# Mutating a minibinder along a strand edge of TsaE

The target was TsaE from Kingella negevensis, the ATPase subunit of the tRNA threonylcarbamoyltransferase complex, and the binder was a 64-residue miniprotein. All structures and outcomes here came from computational prediction, not measurement, and real binding may differ.

Target sequence: MPYTQFLADETATIQFGRQCAALFRAPAIVYLNGDLGAGKTTFTRGLLRGMGHTGTVKSPTYAIVESYTLPEITINHFDLYRFSTAEEWEDAGLDDLTPNSLCLIEWAQQGSDYVPAPDYIIEFTHQDNGRQCIIHAQTPNAQKELAQWQTTYSTAAN

Starting design: MRDDEGRLVIYVFRLQTPDDDYYRFRIFRRDDGGSRFLDEEYVRADEEDPEDTVERLRRRFARR

Computed backbone of the complex, before any changes:
Amino acid sequence: MPYTQFLADETATIQFGRQCAALFRAPAIVYLNGDLGAGKTTFTRGLLRGMGHTGTVKSPTYAIVESYTLPEITINHFDLYRFSTAEEWEDAGLDDLTPNSLCLIEWAQQGSDYVPAPDYIIEFTHQDNGRQCIIHAQTPNAQKELAQWQTTYSTAAN
Amino acid sequence: MRDDEGRLVIYVFRLQTPDDDYYRFRIFRRDDGGSRFLDEEYVRADEEDPEDTVERLRRRFARR
């Protein structure tokens, strides 16, 4: 069962990202789907803050990867928007960055079958007053993790 | 940058640790037969903008 969250503004998106820090573990592949400006980087900033990152978080539009090595986890944030061919995933050596890491991949379709299959897909879409965020767990283990997180998240909220 | 030997492709990575903030540049020549690794360079993020580094690398690996 996917998890759906309405995000009224940027602050809500950052806070939701922070709360999702308790959901994701390394190794994992997470696709971040949505148009430019849909909240992917804002969510990622919140997530990284929730995992203890205190430095700058920017969209990796110039760099194809933004890598964050934290004491307990490495997070690799990919943006494949500028790929000319899907083979660039392999050519750039990006397979070397997936072991033992939490991989957040924007525009994963640009890498076609070269990109690892996801454990989670997160969809950001425009909705009247803000954004809708939907988390899809793609594997039995991810489904179990999402279900457990939902229980903890609801309890923490009250 | 394209020539008879193929075009120059530079992939840019940003690497942040608790103590350091670097750009990593991986330089390839891409032609009909695939991609060939040429070199790589690391530059501190507070020392040079990555655009300037890319321009410098393109001149370094220009055909001649």

In the starting model, the binder's first strand lay alongside the target, with binder V12, R14 and Q16 making backbone hydrogen bonds to target I64, V65, S67 and T69. Binder Y11 rested on target I64, E88 and A92 and hydrogen bonded to E88, while binder F13 sat against target V65, L94 and L97. From the second and third strands, binder R26, R30 and S35 reached target T85, D91 and A92. The binder's helix met target Y62 through E51 and V54. Each new design was made from the best design so far and compared with it, and all mutations were in the binder.

## The paired strand and the acidic patch

Design 1 combined F to L at position 13, L to S at position 15 and Q to N at position 16. It ranked far worse. Binder L13 kept target V65 and L94 but no longer reached L97, and S15, like the leucine before it, only grazed target S67. The shorter N16 hydrogen bonded to target E66 and S67 but gave up the bonds to T56 and T69. Both the nonpolar packing and the end of the strand pairing had thinned, though the loss could not be divided among the mutations.

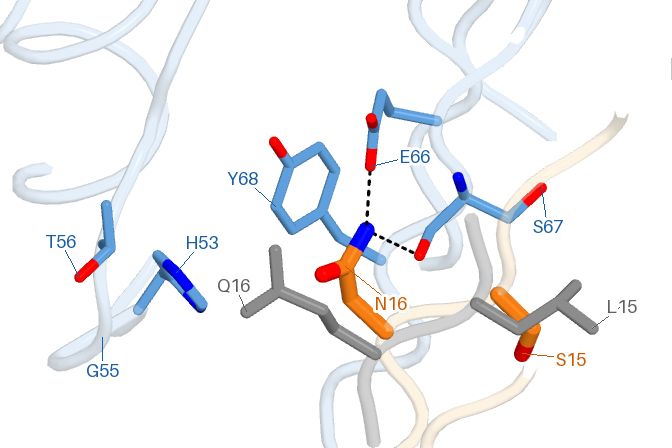
Q to N at position 16 and L to S at position 15 near target T56, E66, S67 and Y68, with old side chains gray, new ones orange and target residues blue. Dashes in these pictures mark polar contacts in a single prediction; the description keeps to bonds found in a majority of the models.

In design 2, the mutations were F to W at position 28, R to E at position 30 and E to N at position 51. The modelled interface deteriorated sharply. Binder R30 had formed a salt bridge with target D91 and a hydrogen bond with T85, whereas E30 placed a negative charge beside target E88 and D91. Binder W28 pressed more closely on D91, and N51 stayed on target Y62. Repulsion between carboxylates was a plausible cause, but the larger ring may have contributed too.

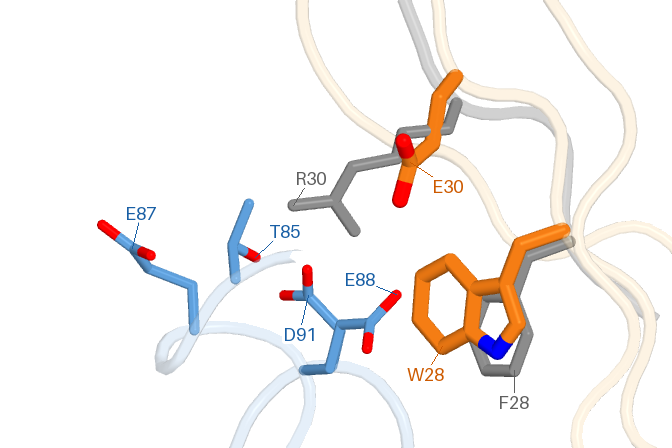
R to E at position 30 and F to W at position 28, with target T85, E87, E88 and D91.

Design 3 carried Y to K at position 11, F to M at position 13 and R to L at position 14, and came out far behind in the prediction. The binder could not be placed on the target with confidence, so there were no new contacts to interpret. Two aromatic rings and an arginine had left the pairing strand at once, and their separate effects were unknown.

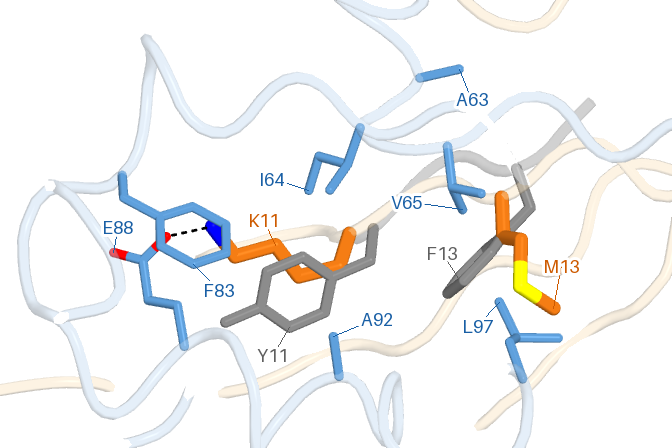
F to M at position 13 and Y to K at position 11, with target I64, V65, E88, A92 and L97.

## The binder's outer positions

With T to A at position 53, design 4 left predicted binding essentially unchanged. Neither residue at this helix position touched the target consistently, so losing the hydroxyl removed nothing from the interface.

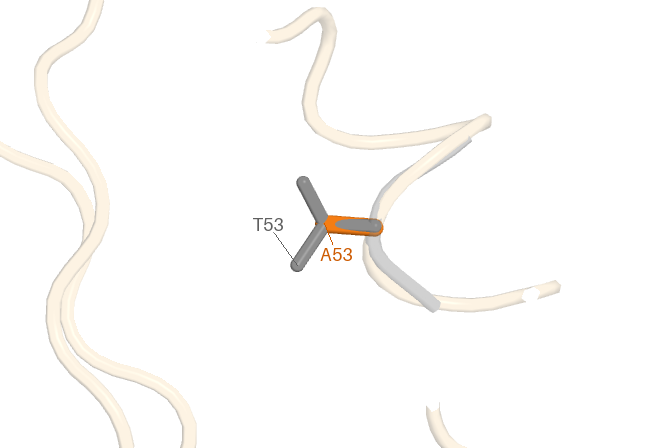
T to A at position 53, with no target residue close enough to be drawn.

Design 5, D to E at position 20, ranked about the same as the best design so far. The mutation lengthened an acidic side chain on the second strand, which had no lasting contact with the target before or after.

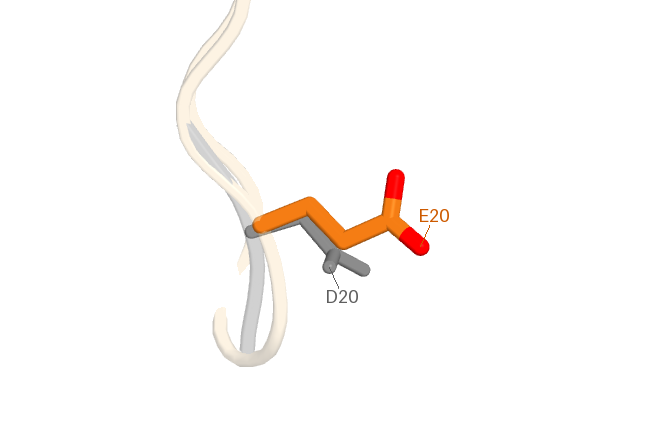
D to E at position 20, with no target residue near enough to appear.

## Side chains along the first strand

Design 6 changed R to K at position 14, and predicted binding was reduced. Lysine preserved the positive charge, the backbone bonds to target V65 and S67, and the packing on E66. The contacts did not explain the decline.

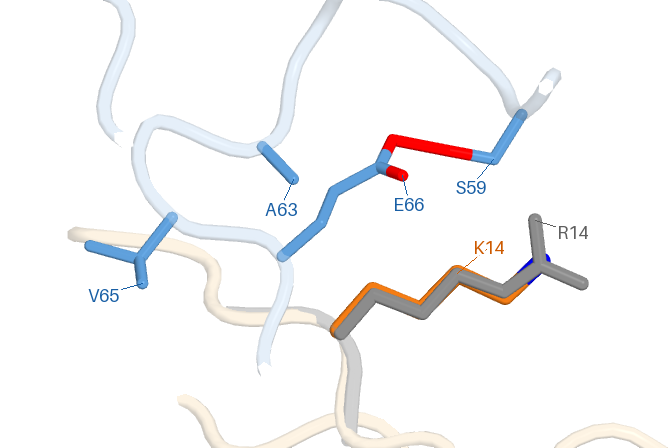
R to K at position 14, beside target S59, A63, V65 and E66.

Design 7 made the F to L mutation at position 13 on its own and ranked far worse. Leucine still touched target V65, L94 and L97, and added I64. Nearby, binder Q16 traded its bond to target T56 for one to E66, and binder R24 replaced R26 in bonding to the backbone of target A92. With so much contact retained, the size of the drop was hard to explain, though leucine's shape may have suited this nonpolar patch poorly. This mutation could have accounted for much of the result in design 1.

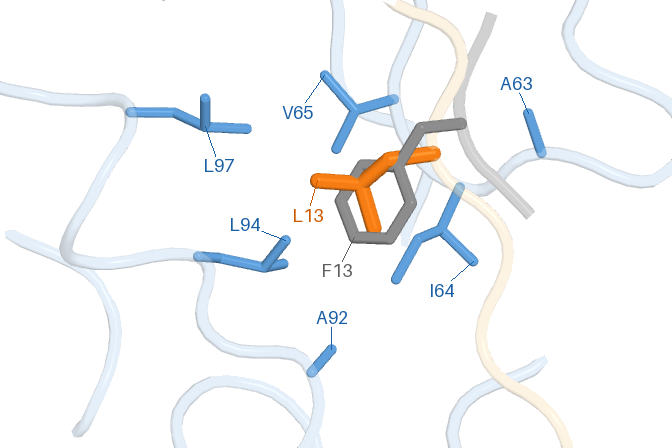
F to L at position 13, among target I64, V65, A92, L94 and L97.

Q to H at position 16, in design 8, was predicted to be tolerated, with no clear gain. Histidine kept the backbone bonds to target S67 and T69 and still lay on Y68. It bonded to target E66 in place of T56, while binder T17 slipped off target T69. The glutamine's bond to T56 therefore seemed dispensable when the strand pairing held.

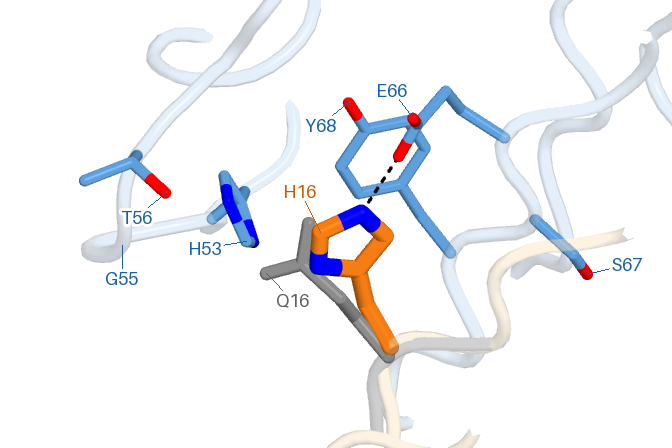
Q to H at position 16, with target T56, E66, S67 and Y68.

Design 9 brought together F to Y at position 13, R to L at position 14 and L to V at position 15. It came out behind in the prediction. Binder Y13 hydrogen bonded to the backbone of target A92 and touched I64 and V65, but left L94 and L97. Binder L14 retained the arginine's backbone bonds and its contact with target E66, and V15 settled against target S67. Exchanging nonpolar packing for a polar bond may have been costly, as may removing a positive charge beside E66.

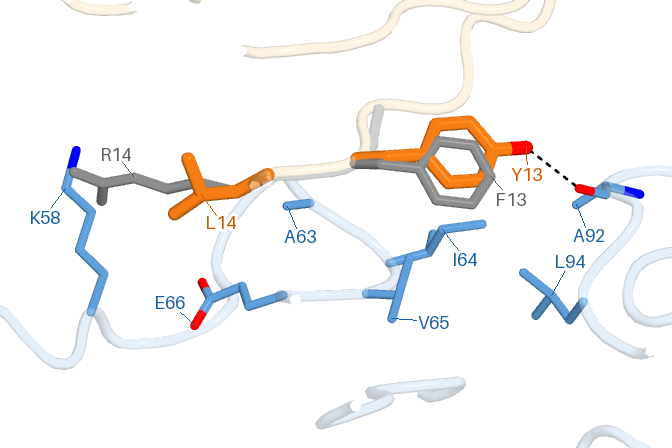
R to L at position 14 and F to Y at position 13, with target I64, V65, E66, A92 and L94.

## The sheet face opposite the target's helical residues

Design 10 replaced F with V at position 28, and predicted binding improved. Both side chains only brushed target D91, but their neighbours gained contacts: binder Y11 with target D91, F13 with target A92, and R26 with the backbone of target D91. A smaller, strand-favoring residue may have let the sheet settle closer, a reading consistent with the result for bulky tryptophan in design 2. This became the best design so far, and V28 was carried forward.

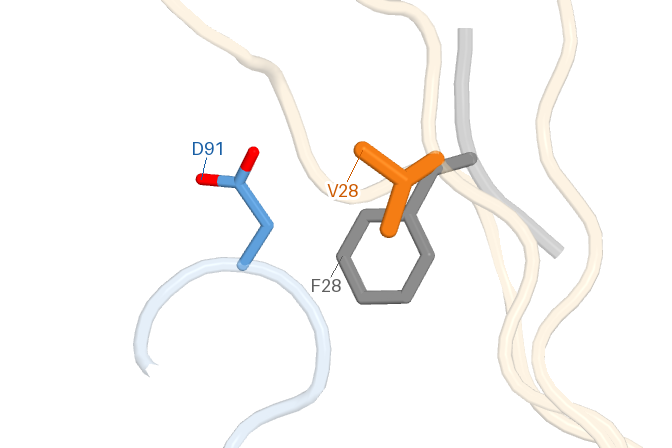
F to V at position 28, next to target D91.

Design 11 added F to I at position 13, L to F at position 15 and F to Y at position 25. The modelled interface improved. Binder I13 touched only target V65 and L97, less than the phenylalanine had covered, but F15 now lay on target S67 and L97, where the leucine had scarcely reached S67. Binder Y25 stayed clear of the target. Elsewhere, binder P18 met target T69, R24 bonded to the backbone of target A92, and R14 was no longer close to the like charge of target K58.

One reading was that the ring at position 15 took over part of the nonpolar patch, while isoleucine, whose branching suits a strand better than leucine's, held position 13. No mutation here was tested alone, so the gain belonged to the set. All three were carried forward in the new best design so far.

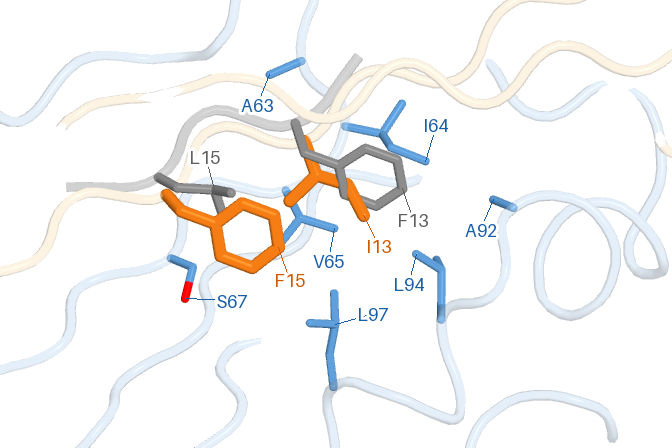
F to I at position 13 and L to F at position 15, with target V65, S67, A92, L94 and L97.

Design 12 had V to A at position 12, D to T at position 31 and Y to F at position 42, and its ranking hardly moved. Binder A12 lost touch with target Y62 but kept A63 and the backbone bond to I64. Positions 31 and 42 remained off the interface. New contacts from binder I13 to target L94 and from Q16 to target E66 brought no net advantage.

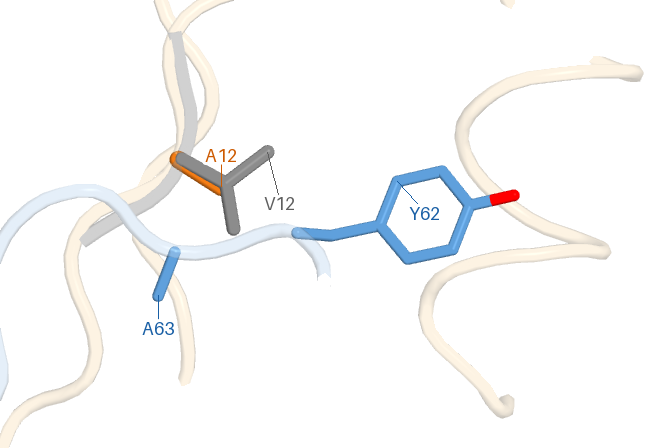
V to A at position 12, beside target Y62 and A63.

For design 13, the mutations were F to W at position 15, R to K at position 30 and S to P at position 35. Together they were predicted to be severely damaging. Binder W15 still covered target S67 and L97, but I13 lost L97 and P18 lost target T69. Binder K30 formed salt bridges with target E88 and D91 without the arginine's bond to T85. Binder P35 touched D91 but lacked serine's hydroxyl for bonding to it, and may also have distorted the third strand. Keeping a positive charge at position 30 was not enough to protect this combination.

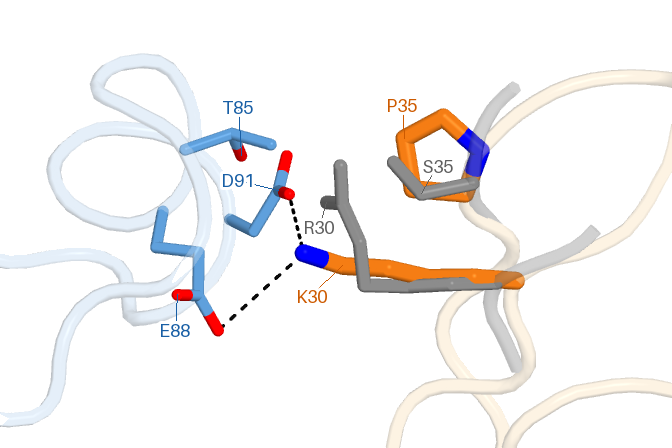
R to K at position 30 and S to P at position 35, with target T85, E88 and D91.

## Around target Y62 and E88

Design 14 combined V to A at position 12, Y to F at position 42 and T to A at position 53. Predicted binding was about unchanged. As in design 12, binder A12 gave up target Y62 while holding its backbone bond to I64, and I13 picked up target L94. The other two positions made no consistent contact. At position 12, the backbone appeared to matter more than the size of the side chain.

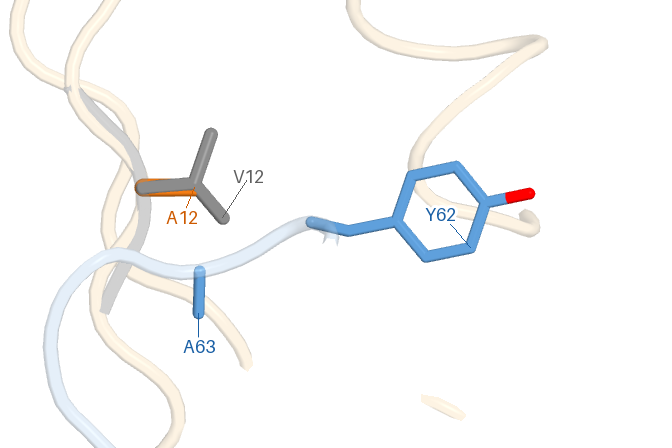
V to A at position 12, shown with target Y62 and A63.

Y to I at position 11 gave design 15, which ranked worse. Isoleucine still rested on target I64, D91 and A92, but lost both the packing and the hydrogen bond that tyrosine had made with E88. A shorter, wholly nonpolar side chain apparently could not serve both the greasy and the acidic parts of this site.

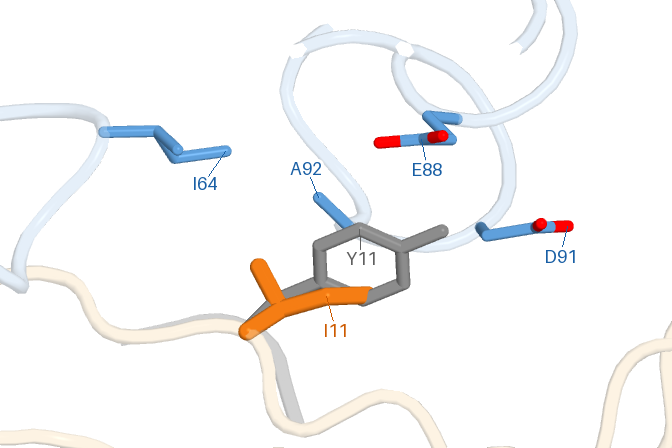
Y to I at position 11, among target I64, E88, D91 and A92.

In design 16, E to V at position 51 made little difference to the prediction. Valine leaned on target Y62 as the glutamate had, suggesting that this contact did not need a charge. Binder P18 lost its contact with target T69 at no evident cost.

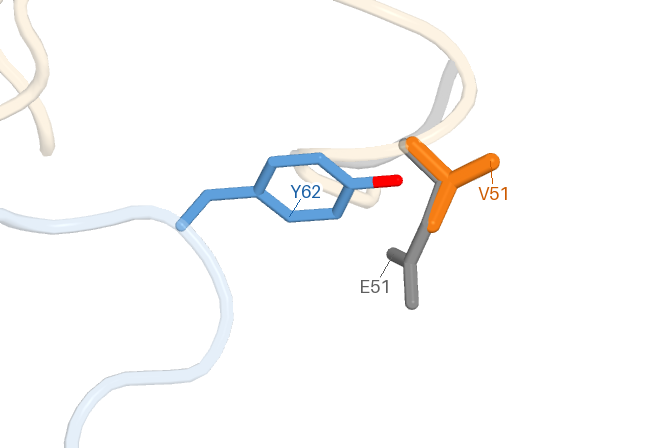
E to V at position 51, next to target Y62.

Design 17 changed Y to D at position 11, and the modelled interface deteriorated. Aspartate touched target I64, E88 and A92, but put a negative charge beside E88 where tyrosine had offered a hydrogen bond. Binder I13 also lost target L97, and R30 lost its bond to target T85. Repulsion may have contributed, although the decline with uncharged isoleucine pointed to the loss of tyrosine's reach and hydroxyl as a shared cause.

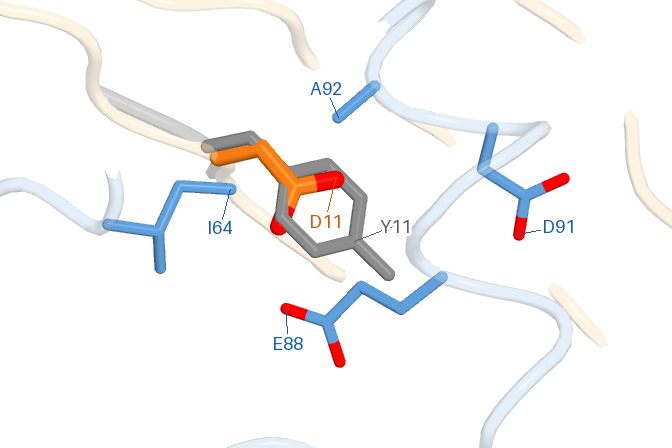
Y to D at position 11, with target I64, E88, D91 and A92.

## The ends of the binder's strands

With Q to P at position 16, design 18 fell far behind in the prediction. Proline stayed against target Y68, but the backbone bonds to S67 and T69 disappeared. Binder F15 came off target L97, and T17 and P18 came off target T69. Proline has no amide hydrogen to donate and fits a strand poorly, so it probably unzipped this end of the pairing, which histidine had preserved.

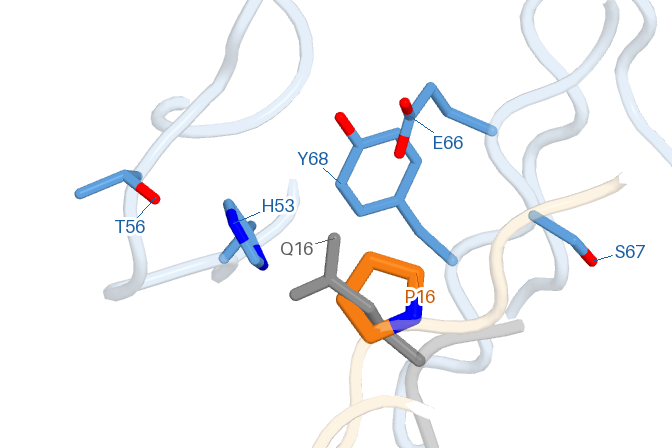
Q to P at position 16, with target T56, E66, S67 and Y68.

Design 19, R to P at position 44, ranked level with the best design so far. Neither residue at this third-strand position made a stable contact with the target. Unlike position 16, it supplied no backbone bond across the interface, which may be why proline was tolerated.

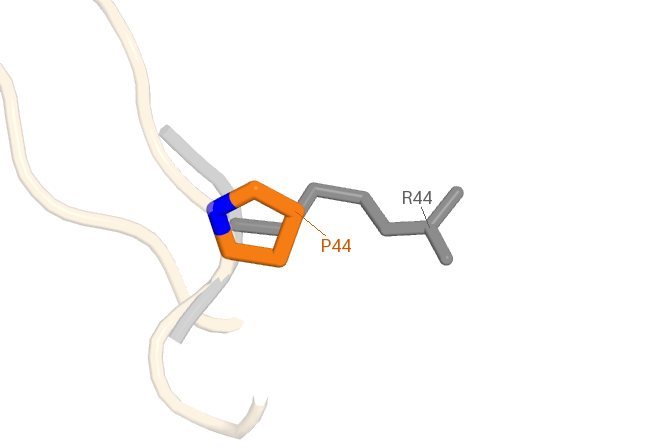
R to P at position 44, with no target residue close enough to be shown.

## What the target wants from a binder

Design 11 was the best overall. It ranked better than the start and had a confidently predicted interface, carrying F to I at position 13, L to F at position 15, F to Y at position 25 and F to V at position 28.

Final design: MRDDEGRLVIYVIRFQTPDDDYYRYRIVRRDDGGSRFLDEEYVRADEEDPEDTVERLRRRFARR

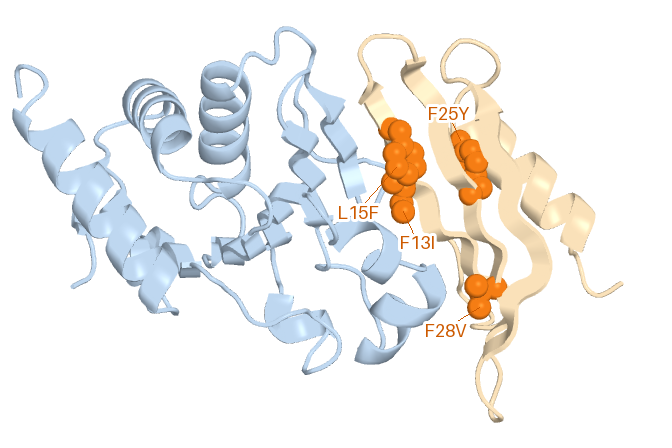
The final complex, with the target pale blue, the binder pale orange and side chains that differ from the start as orange spheres.

The predictions favored an unbroken edge strand, with binder positions 12, 14 and 16 bonding through their backbones to the target between I64 and T69. Position 12 accepted valine or alanine and position 16 glutamine or histidine, while position 14 did best with arginine, even against lysine. Position 11 favored tyrosine, which could pack on target I64 and A92 while bonding to E88. The patch around target V65 and L97 favored nonpolar side chains, either phenylalanine at 13 or, in the best design, isoleucine at 13 together with phenylalanine at 15.

Opposite target D91, the predictions preferred valine to a bulky ring at position 28. They also supported keeping binder R30 and S35 as partners for this acidic region, although neither was mutated alone. The clearest things to avoid were proline at 16, leucine at 13 and replacing the tyrosine at 11 with isoleucine or aspartate, and both designs that put a new acidic side chain beside target E88 ranked worse. The mutations at binder positions 20, 31, 42, 44 and 53, and valine at 51, offered room for variation but no predicted gain.